# Designing a minibinder against Autophagy-related protein 16-1

The target was Autophagy-related protein 16-1.

Target sequence: MAAKFLGEPSKVITGSHDRTLKIWDLRSRMCTETKFAGSSCNDLVTSDGAGSTIISGHFDKRIRFWDIRTEMSANHIMLQGKVTSLDLSRDSNYLLACVRDDTIQLIDLRMNTIVRSFSHDSFKVGCDWSRAAFGPGGRLLAVGAADGAAYVWNTHSGKLEAVLKDHTTAVTAVSWHPQSGLLASVDRAKRAVIWGDL

Starting binder: GVKVRKKGKRIIIEGPLFTFEHFMRIVAEAMDFASFVERKRKEEGIELTEKELEKELRRYIKPIIEEAIRERGLKKYDYEIVIKPRNN

The two are predicted to dock like this:
């Protein structure tokens, strides 16, 4: 289940297990629009600050595109597993999808195509809500894994830059410090590791 | 109450049960603290003692822990926040 503001503080779009996306007006507390996706939505992002395009990731292995301004027909990208998370690059040109087939997919939103897939023999997605994220500046990505490591790839070259091992249980979330490039990894046992040059 | 310790490169926080939201807020404050420590070391050549590190980290996270204690009626729990070099 996911929720995002639509560029205005009074409007929110939600995606849920009821196979819909809903637009809410927070002032009236009313759902003003329902879009039927046909599959549970696990995550969504808006492609710009105004919220004119919505991108959603689904259990049926699809990433769906919605144009809220024109009510245009949805487009989609078919993947090989459930989408566990989406992350949008800061320039809104790239989308990162964490996929239950144990890959991370980089999508060029100008062409709506997969431009790179990231995988490694030891990398397994640890849960249905695992989150992959761009680092500041977009050069790196990170994701937690079932083996207790955080995996870091170079987004441009596809090279695996680091496997940051310290957790004894699955790493379910990672977070980048917005300025310093520090990385935090969080496991199922409520342990956090902060990775840096300390 | 809440105990904060440094054991080598590990910062260990022992304290009340947190909601996921409180835990993630603590992680965010710990990242800001780690950024502060790195800047002091790299730019000013300042190495904080273990006691100084504990004091500063407590200052960063204390309001969040106090809020959690008030809201949850808490028992002592072990939490661990570890700061490591990236290639370790």
């Amino acid at each position: 289940m996911a929720a995002k503001f639509l560029g205005e503080p009074s409007k929110v779009i939600t995606g849920s297990h009821d196979r819909t996306l809903k637009i809410w007006d927070l002032r009236s507390r009313m759902c003003t629009e329902t879009k039927f996706a046909g599959s549970s939505c696990n995550d969504l992002v808006t492609s710009d600050g105004a919220g004119s395009t919505i991108i959603s990731g689904h259990f049926d292995k699809r990433i769906r595109f919605w144009d809220i301004r024109t009510e245009m027909s949805a487009n989609h990208i078919m993947l090989q597993g459930k989408v566990t998370s989406l992350d949008l690059s800061r320039d809104s040109n790239y989308l990162l999808a964490c996929v239950r087939d144990d890959t991370i997919q980089l999508i060029d939103l100008r062409m709506n195509t997969i431009v790179r897939s990231f995988s490694h023999d030891s990398f397994k997605v640890g849960c249905d809500w695992s989150r992959a994220a761009f680092g500041p500046g977009g050069r790196l990505l990170a994701v937690g894994a079932a083996d207790g490591a955080a995996y870091v790839w170079n987004t441009h070259s596809g090279k695996l830059e680091a496997v940051l091992k310290d957790h004894t249980t699955a790493v379910t979330a990672v977070s980048w410090h917005p300025q310093s490039g520090l990385l935090a990894s969080v496991d199922r046992a409520k342990r956090a590791v902060i990775w840096g040059d300390l | 109450g809440v105990k904060v310790r440094k054991k080598g490169k590990r910062i260990i926080i022992e304290g009340p049960l947190f909601t996921f939201e409180h835990f993630m807020r603590i992680v965010a404050e710990a990242m800001d603290f780690a950024s502060f420590v790195e800047r002091k070391r790299k730019e000013e050549g300042i190495e904080l003692t273990e006691k100084e590190l504990e004091k500063e980290l407590r200052r960063y996270i204390k309001p969040i822990i106090e809020e959690a204690i008030r809201e949850r009626g808490l028992k002592k729990y072990d939490y661990e926040i570890v700061i490591k070099p990236r290639n370790n």

All structures and binding effects described here came from computation, and none has been checked by experiment.

## 1. V27Y+V82Y+P85S

The first variant, V27Y+V82Y+P85S, was predicted to weaken binding greatly. In the starting binder, V82 made backbone hydrogen bonds to target A192 and I194, while helix residue V27 and loop residue P85 only grazed the surface. The variant could not be placed reliably, so the cause stayed unclear.

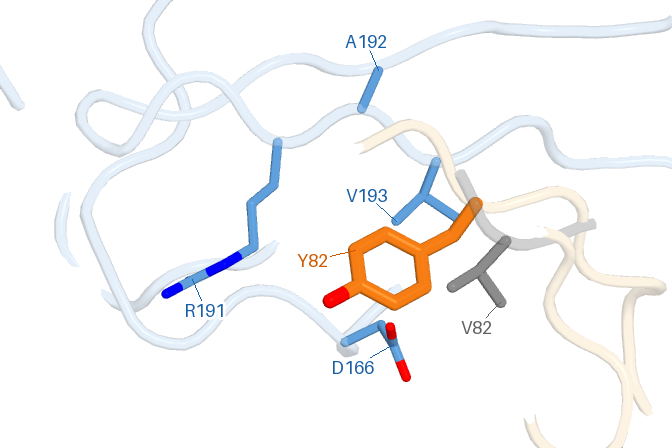
V82Y beside target A192 and V193, with the old side chain gray, the new one orange and target residues blue, as in all close-ups. Here and below, any dashes link polar atoms that lie close in one sampled model; the discussion ignores those that don't recur across predictions.

## 2. M31Y+E38Y+P85N

M31Y+E38Y+P85N was also predicted to be very harmful. Binder M31, on the first helix, had nestled against a largely nonpolar target patch including L182, A184 and I194. A rigid tyrosine may fit poorly there, but no trustworthy complex emerged to show it.

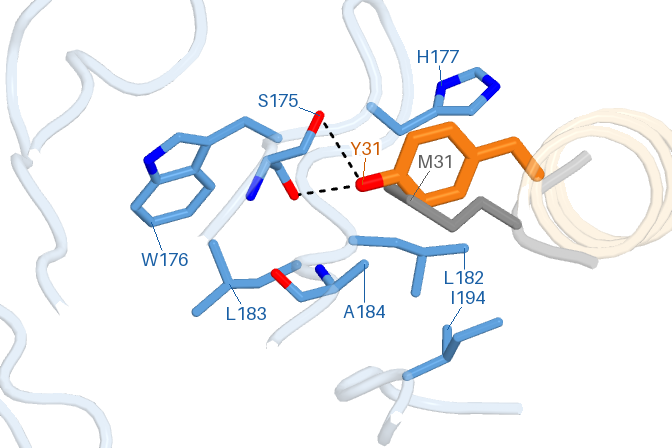
M31Y with target H177, L182, A184 and I194.

## 3. V27I+V82W+R86V

For V27I+V82W+R86V, the prediction was weaker binding. Binder R86 had touched target L164 and hydrogen-bonded to the backbone of target G181, a bond that a valine side chain cannot make. With placement again uncertain, no single change could be blamed.

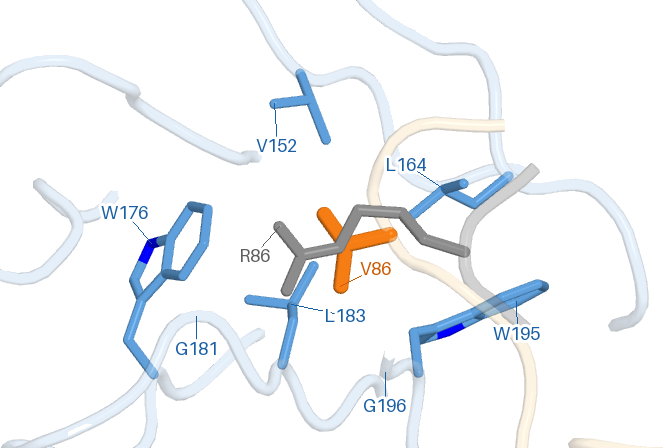
R86V with target L164 and G181.

## 4. A34P

A34P alone was predicted to be strongly deleterious. Binder A34 sat within the first helix, just brushing target L182, I194 and L198. Proline lacks the backbone NH a helix needs, so it probably distorted this one, although the model was too uncertain to confirm that.

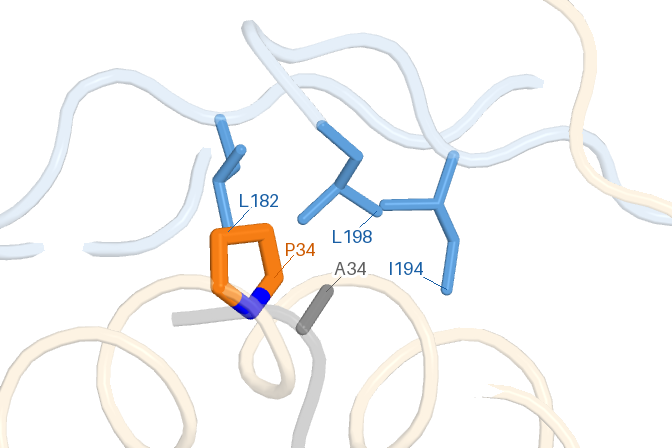
A34P near target L182, I194 and L198, with the variant laid onto the earlier design's pose.

## 5. F23M+M31A+A34L

Combining F23M+M31A+A34L was predicted to diminish binding sharply, and yielded no dependable arrangement. Binder F23 had covered target V186 and K190 through A192. Losing that ring and most of the side chain at binder position 31 plausibly stripped away nonpolar contact. The starting design remained the incumbent.

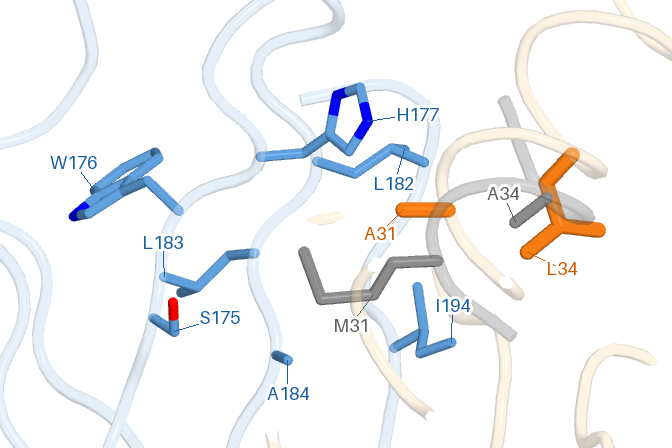
M31A and A34L with target H177, L182, A184 and I194.

## 6. E38Q

E38Q was predicted to be helpful, and it became the incumbent. On the binder's helix, glutamine kept glutamate's hydrogen bond to the backbone of target D197 but no longer lay against target D197 and L198. Removing a negative charge beside an aspartate may have eased repulsion.

The binder also repositioned. Its E80 let go of target R191 and A192, its K7 formed a salt bridge with target D166, and its second strand came to run along the target's strand.

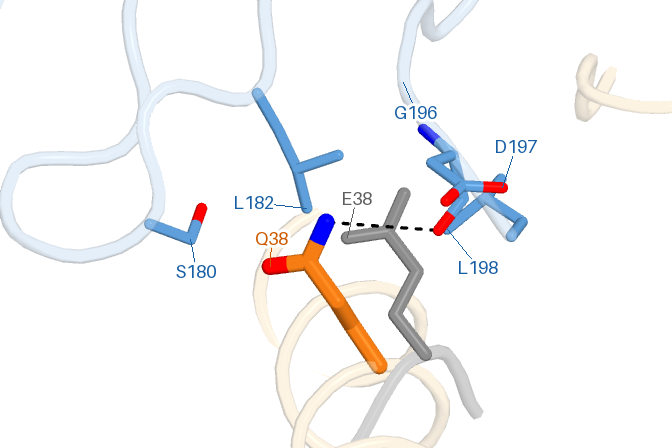
E38Q with target L182, D197 and L198.

## 7. M31L+S35E+R86I

Against the new incumbent, M31L+S35E+R86I was predicted to be harmful. Binder L31 traded target W176 for S175, binder E35 added contact with target S180, and binder I86 reached target G196. However, the binder moved, regaining its E80 contacts and losing the salt bridges from its K7 and K9 to target D166 and D197. That exchange may have outweighed the local gains.

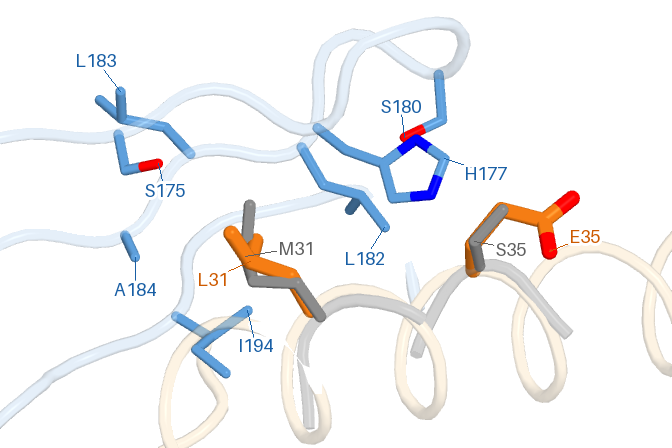
M31L and S35E with target S175, H177, S180 and L182.

## 8. R10H+I11W+F18L

R10H+I11W+F18L was predicted to boost binding greatly, and all three changes were carried forward. On the binder's second strand, H10 gave up arginine's salt bridge to target D166 but stayed against target V193 and W195. Binder W11 kept the backbone bond to target I194 and offered a larger nonpolar surface to target I194 and L198.

Binder L18, in a loop, gained a hydrogen bond from its backbone to target K190, and binder K6 and K9 bonded to the backbone of target L198. Together this suggested a better-seated strand, without singling out one change.

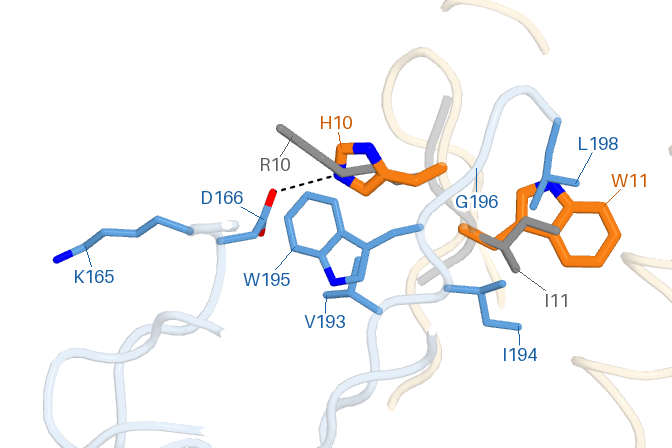
R10H and I11W with target D166, V193, I194, W195 and L198.

## 9. W11Y+I13T+D32N

A large loss of binding was predicted for W11Y+I13T+D32N. Binder N32 preserved the hydrogen bond to target H177. But binder positions 11 and 13, previously paired with target I194 and A192, came away as the binder reoriented. Smaller, more polar side chains may have anchored the strand poorly.

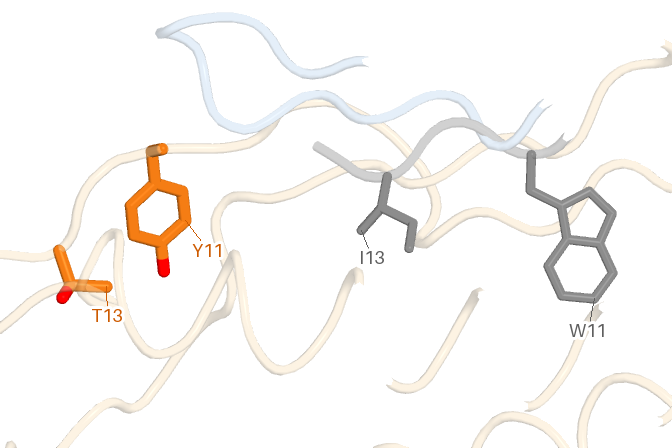
W11Y and I13T, with the old binder laid onto the new pose and no target residue near enough to draw.

## 10. E14D+G15H+L18A

E14D+G15H+L18A was predicted to be highly deleterious. Binder E14 had formed a salt bridge with target R191, and binder G15 and L18 had used their backbones to hold target K190. All three positions lost lasting contact. Aspartate's shorter reach or the loss of glycine's flexibility could have contributed.

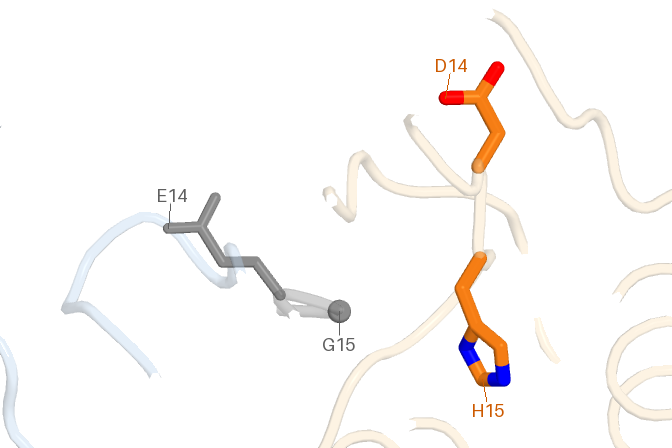
E14D and G15H, with the old binder laid onto the new pose and no target residue within drawing range.

## 11. M31L+D78P+R86I

M31L+D78P+R86I was predicted to strengthen binding, making it the incumbent. Binder L31 exchanged target L183 for S175 while keeping target H177, L182, A184 and I194. Binder loop positions 78 and 86 had no persistent target contact before or after. Elsewhere, binder I12 settled against target V193 and binder S35 hydrogen-bonded to target S180.

M31L and R86I had also appeared in variant 7, so their value apparently depended on the surrounding sequence.

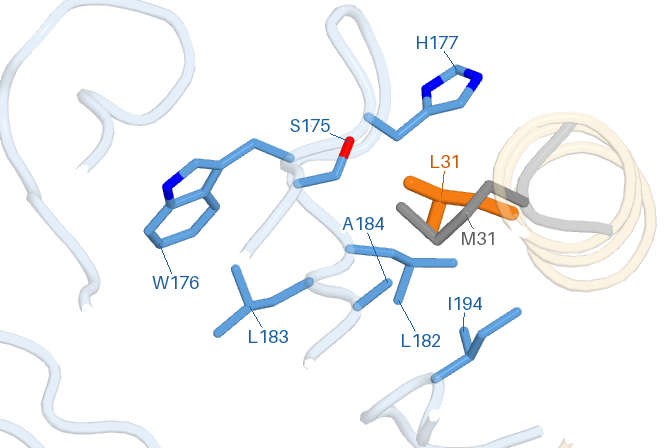
M31L with target S175, H177, L182, A184 and I194.

## 12. K9N

K9N was predicted to be neutral, and the incumbent stayed. In this binder loop, asparagine lost lysine's salt bridge to target D197 but kept the backbone hydrogen bond to target L198. The charge pair therefore seemed dispensable here.

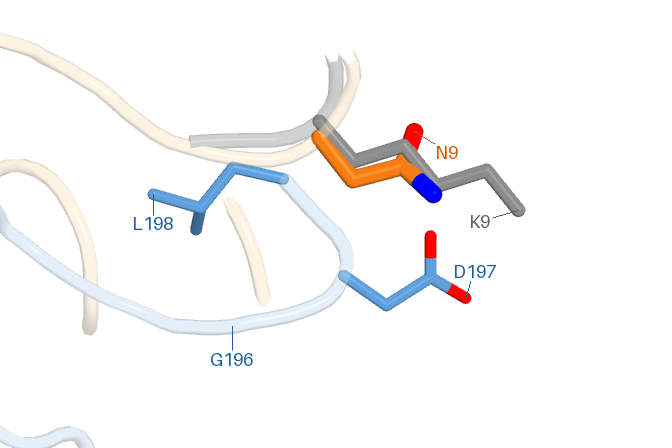
K9N with target D197 and L198.

## 13. I13L+F23L+D32H

With I13L+F23L+D32H, predicted binding weakened severely. Binder H32 still hydrogen-bonded to target H177, but binder L13 lost hold of target A192 and I194, and binder L23 no longer reached target R191 and A192. Isoleucine favors strands more than leucine does, and phenylalanine covers more surface, so either loss could have mattered.

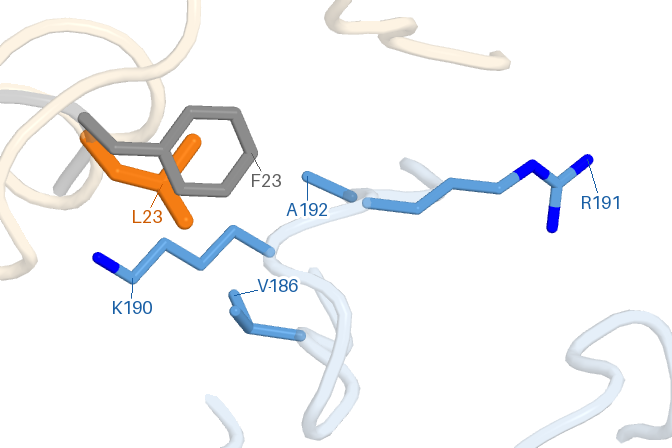
F23L with target V186, K190, R191 and A192.

## 14. E14K

The single change E14K was predicted to be very harmful. The binder's lysine still lay against target R191, but the salt bridge was gone, as were the links from binder K7 and H10 to target D166. Replacing an attraction with two neighboring positive charges probably unsettled the strand.

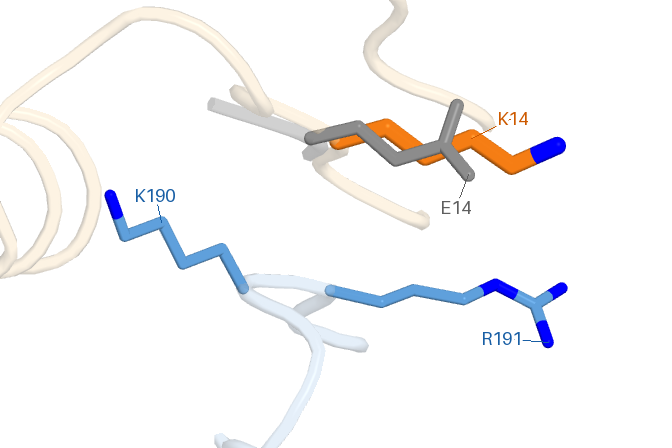
E14K with target K190 and R191.

## 15. K9V+E14Y+R41V

K9V+E14Y+R41V was predicted to diminish binding substantially. Binder Y14 touched target R191 without a salt bridge, echoing variant 14. Binder V9 lost its bonds to target D197 and L198, and V41, on the binder's helix, could not replace arginine's hydrogen bonds to their backbones. Polar attachments thus disappeared at both ends of the site.

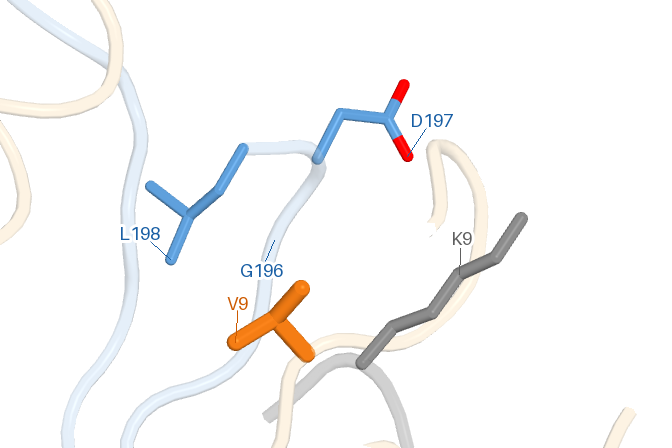
K9V with target D197 and L198.

## 16. I13S+G15K+F23L

For I13S+G15K+F23L, the predicted effect was strongly deleterious. The binder sat differently, with its positions 13 and 15 detached from target A192 and K190, and its L23 resting only on target K190. As in variants 9, 10 and 13, disrupted strand pairing was a likely contributor.

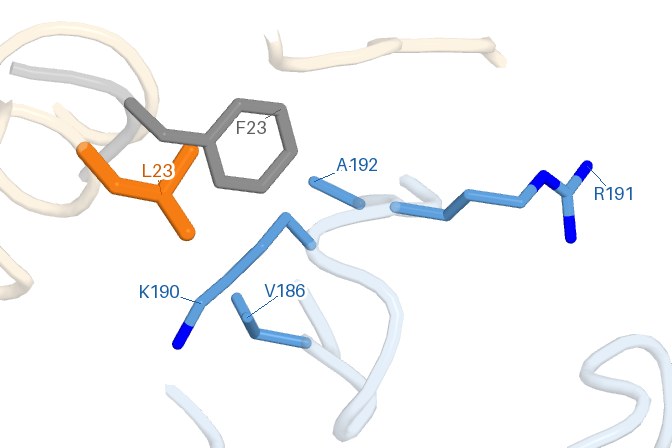
F23L with target V186, K190, R191 and A192.

## What the predictions favor

The best design was variant 11, carrying R10H+I11W+F18L+M31L+E38Q+D78P+R86I. It had a confidently modeled interface and was predicted to bind far more strongly than the start.

Final binder: GVKVRKKGKHWIIEGPLLTFEHFMRIVAEALDFASFVQRKRKEEGIELTEKELEKELRRYIKPIIEEAIRERGLKKYPYEIVIKPINN

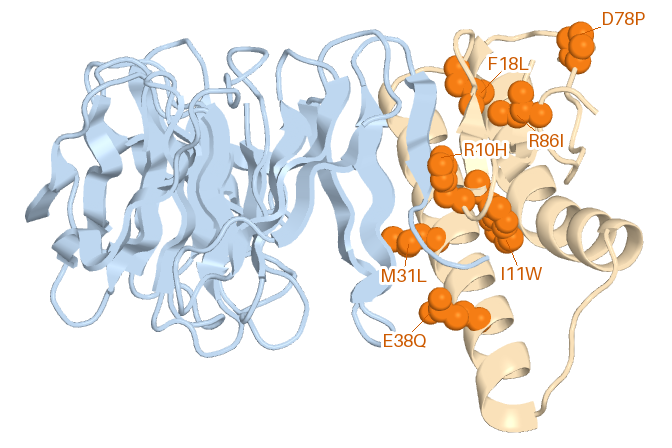
The final complex, with the target pale blue, the binder pale orange and side chains differing from the start as orange spheres.

The predictions favored a binder strand paired along target K190 to I194. In the binder, that meant large nonpolar W11 and strand-forming I13 against target I194, glutamate at 14 facing target R191, and glycine at 15. Binder K7 and H10 supplied polar partners for target D166, while position 9 tolerated asparagine.

On the binder's helix, the favored arrangement put aromatic F23 over target V186 to A192, and leucine or methionine at 31 against target L182, A184 and I194. It also placed a hydrogen-bonding side chain at 32 for target H177, neutral glutamine at 38, and arginine at 41 for the backbone of target D197 and L198.

The clearest things to avoid were proline at binder position 34 and a positive charge at 14, each tested alone. Replacing binder I13, G15 or F23 also consistently accompanied large predicted losses, though always alongside other changes.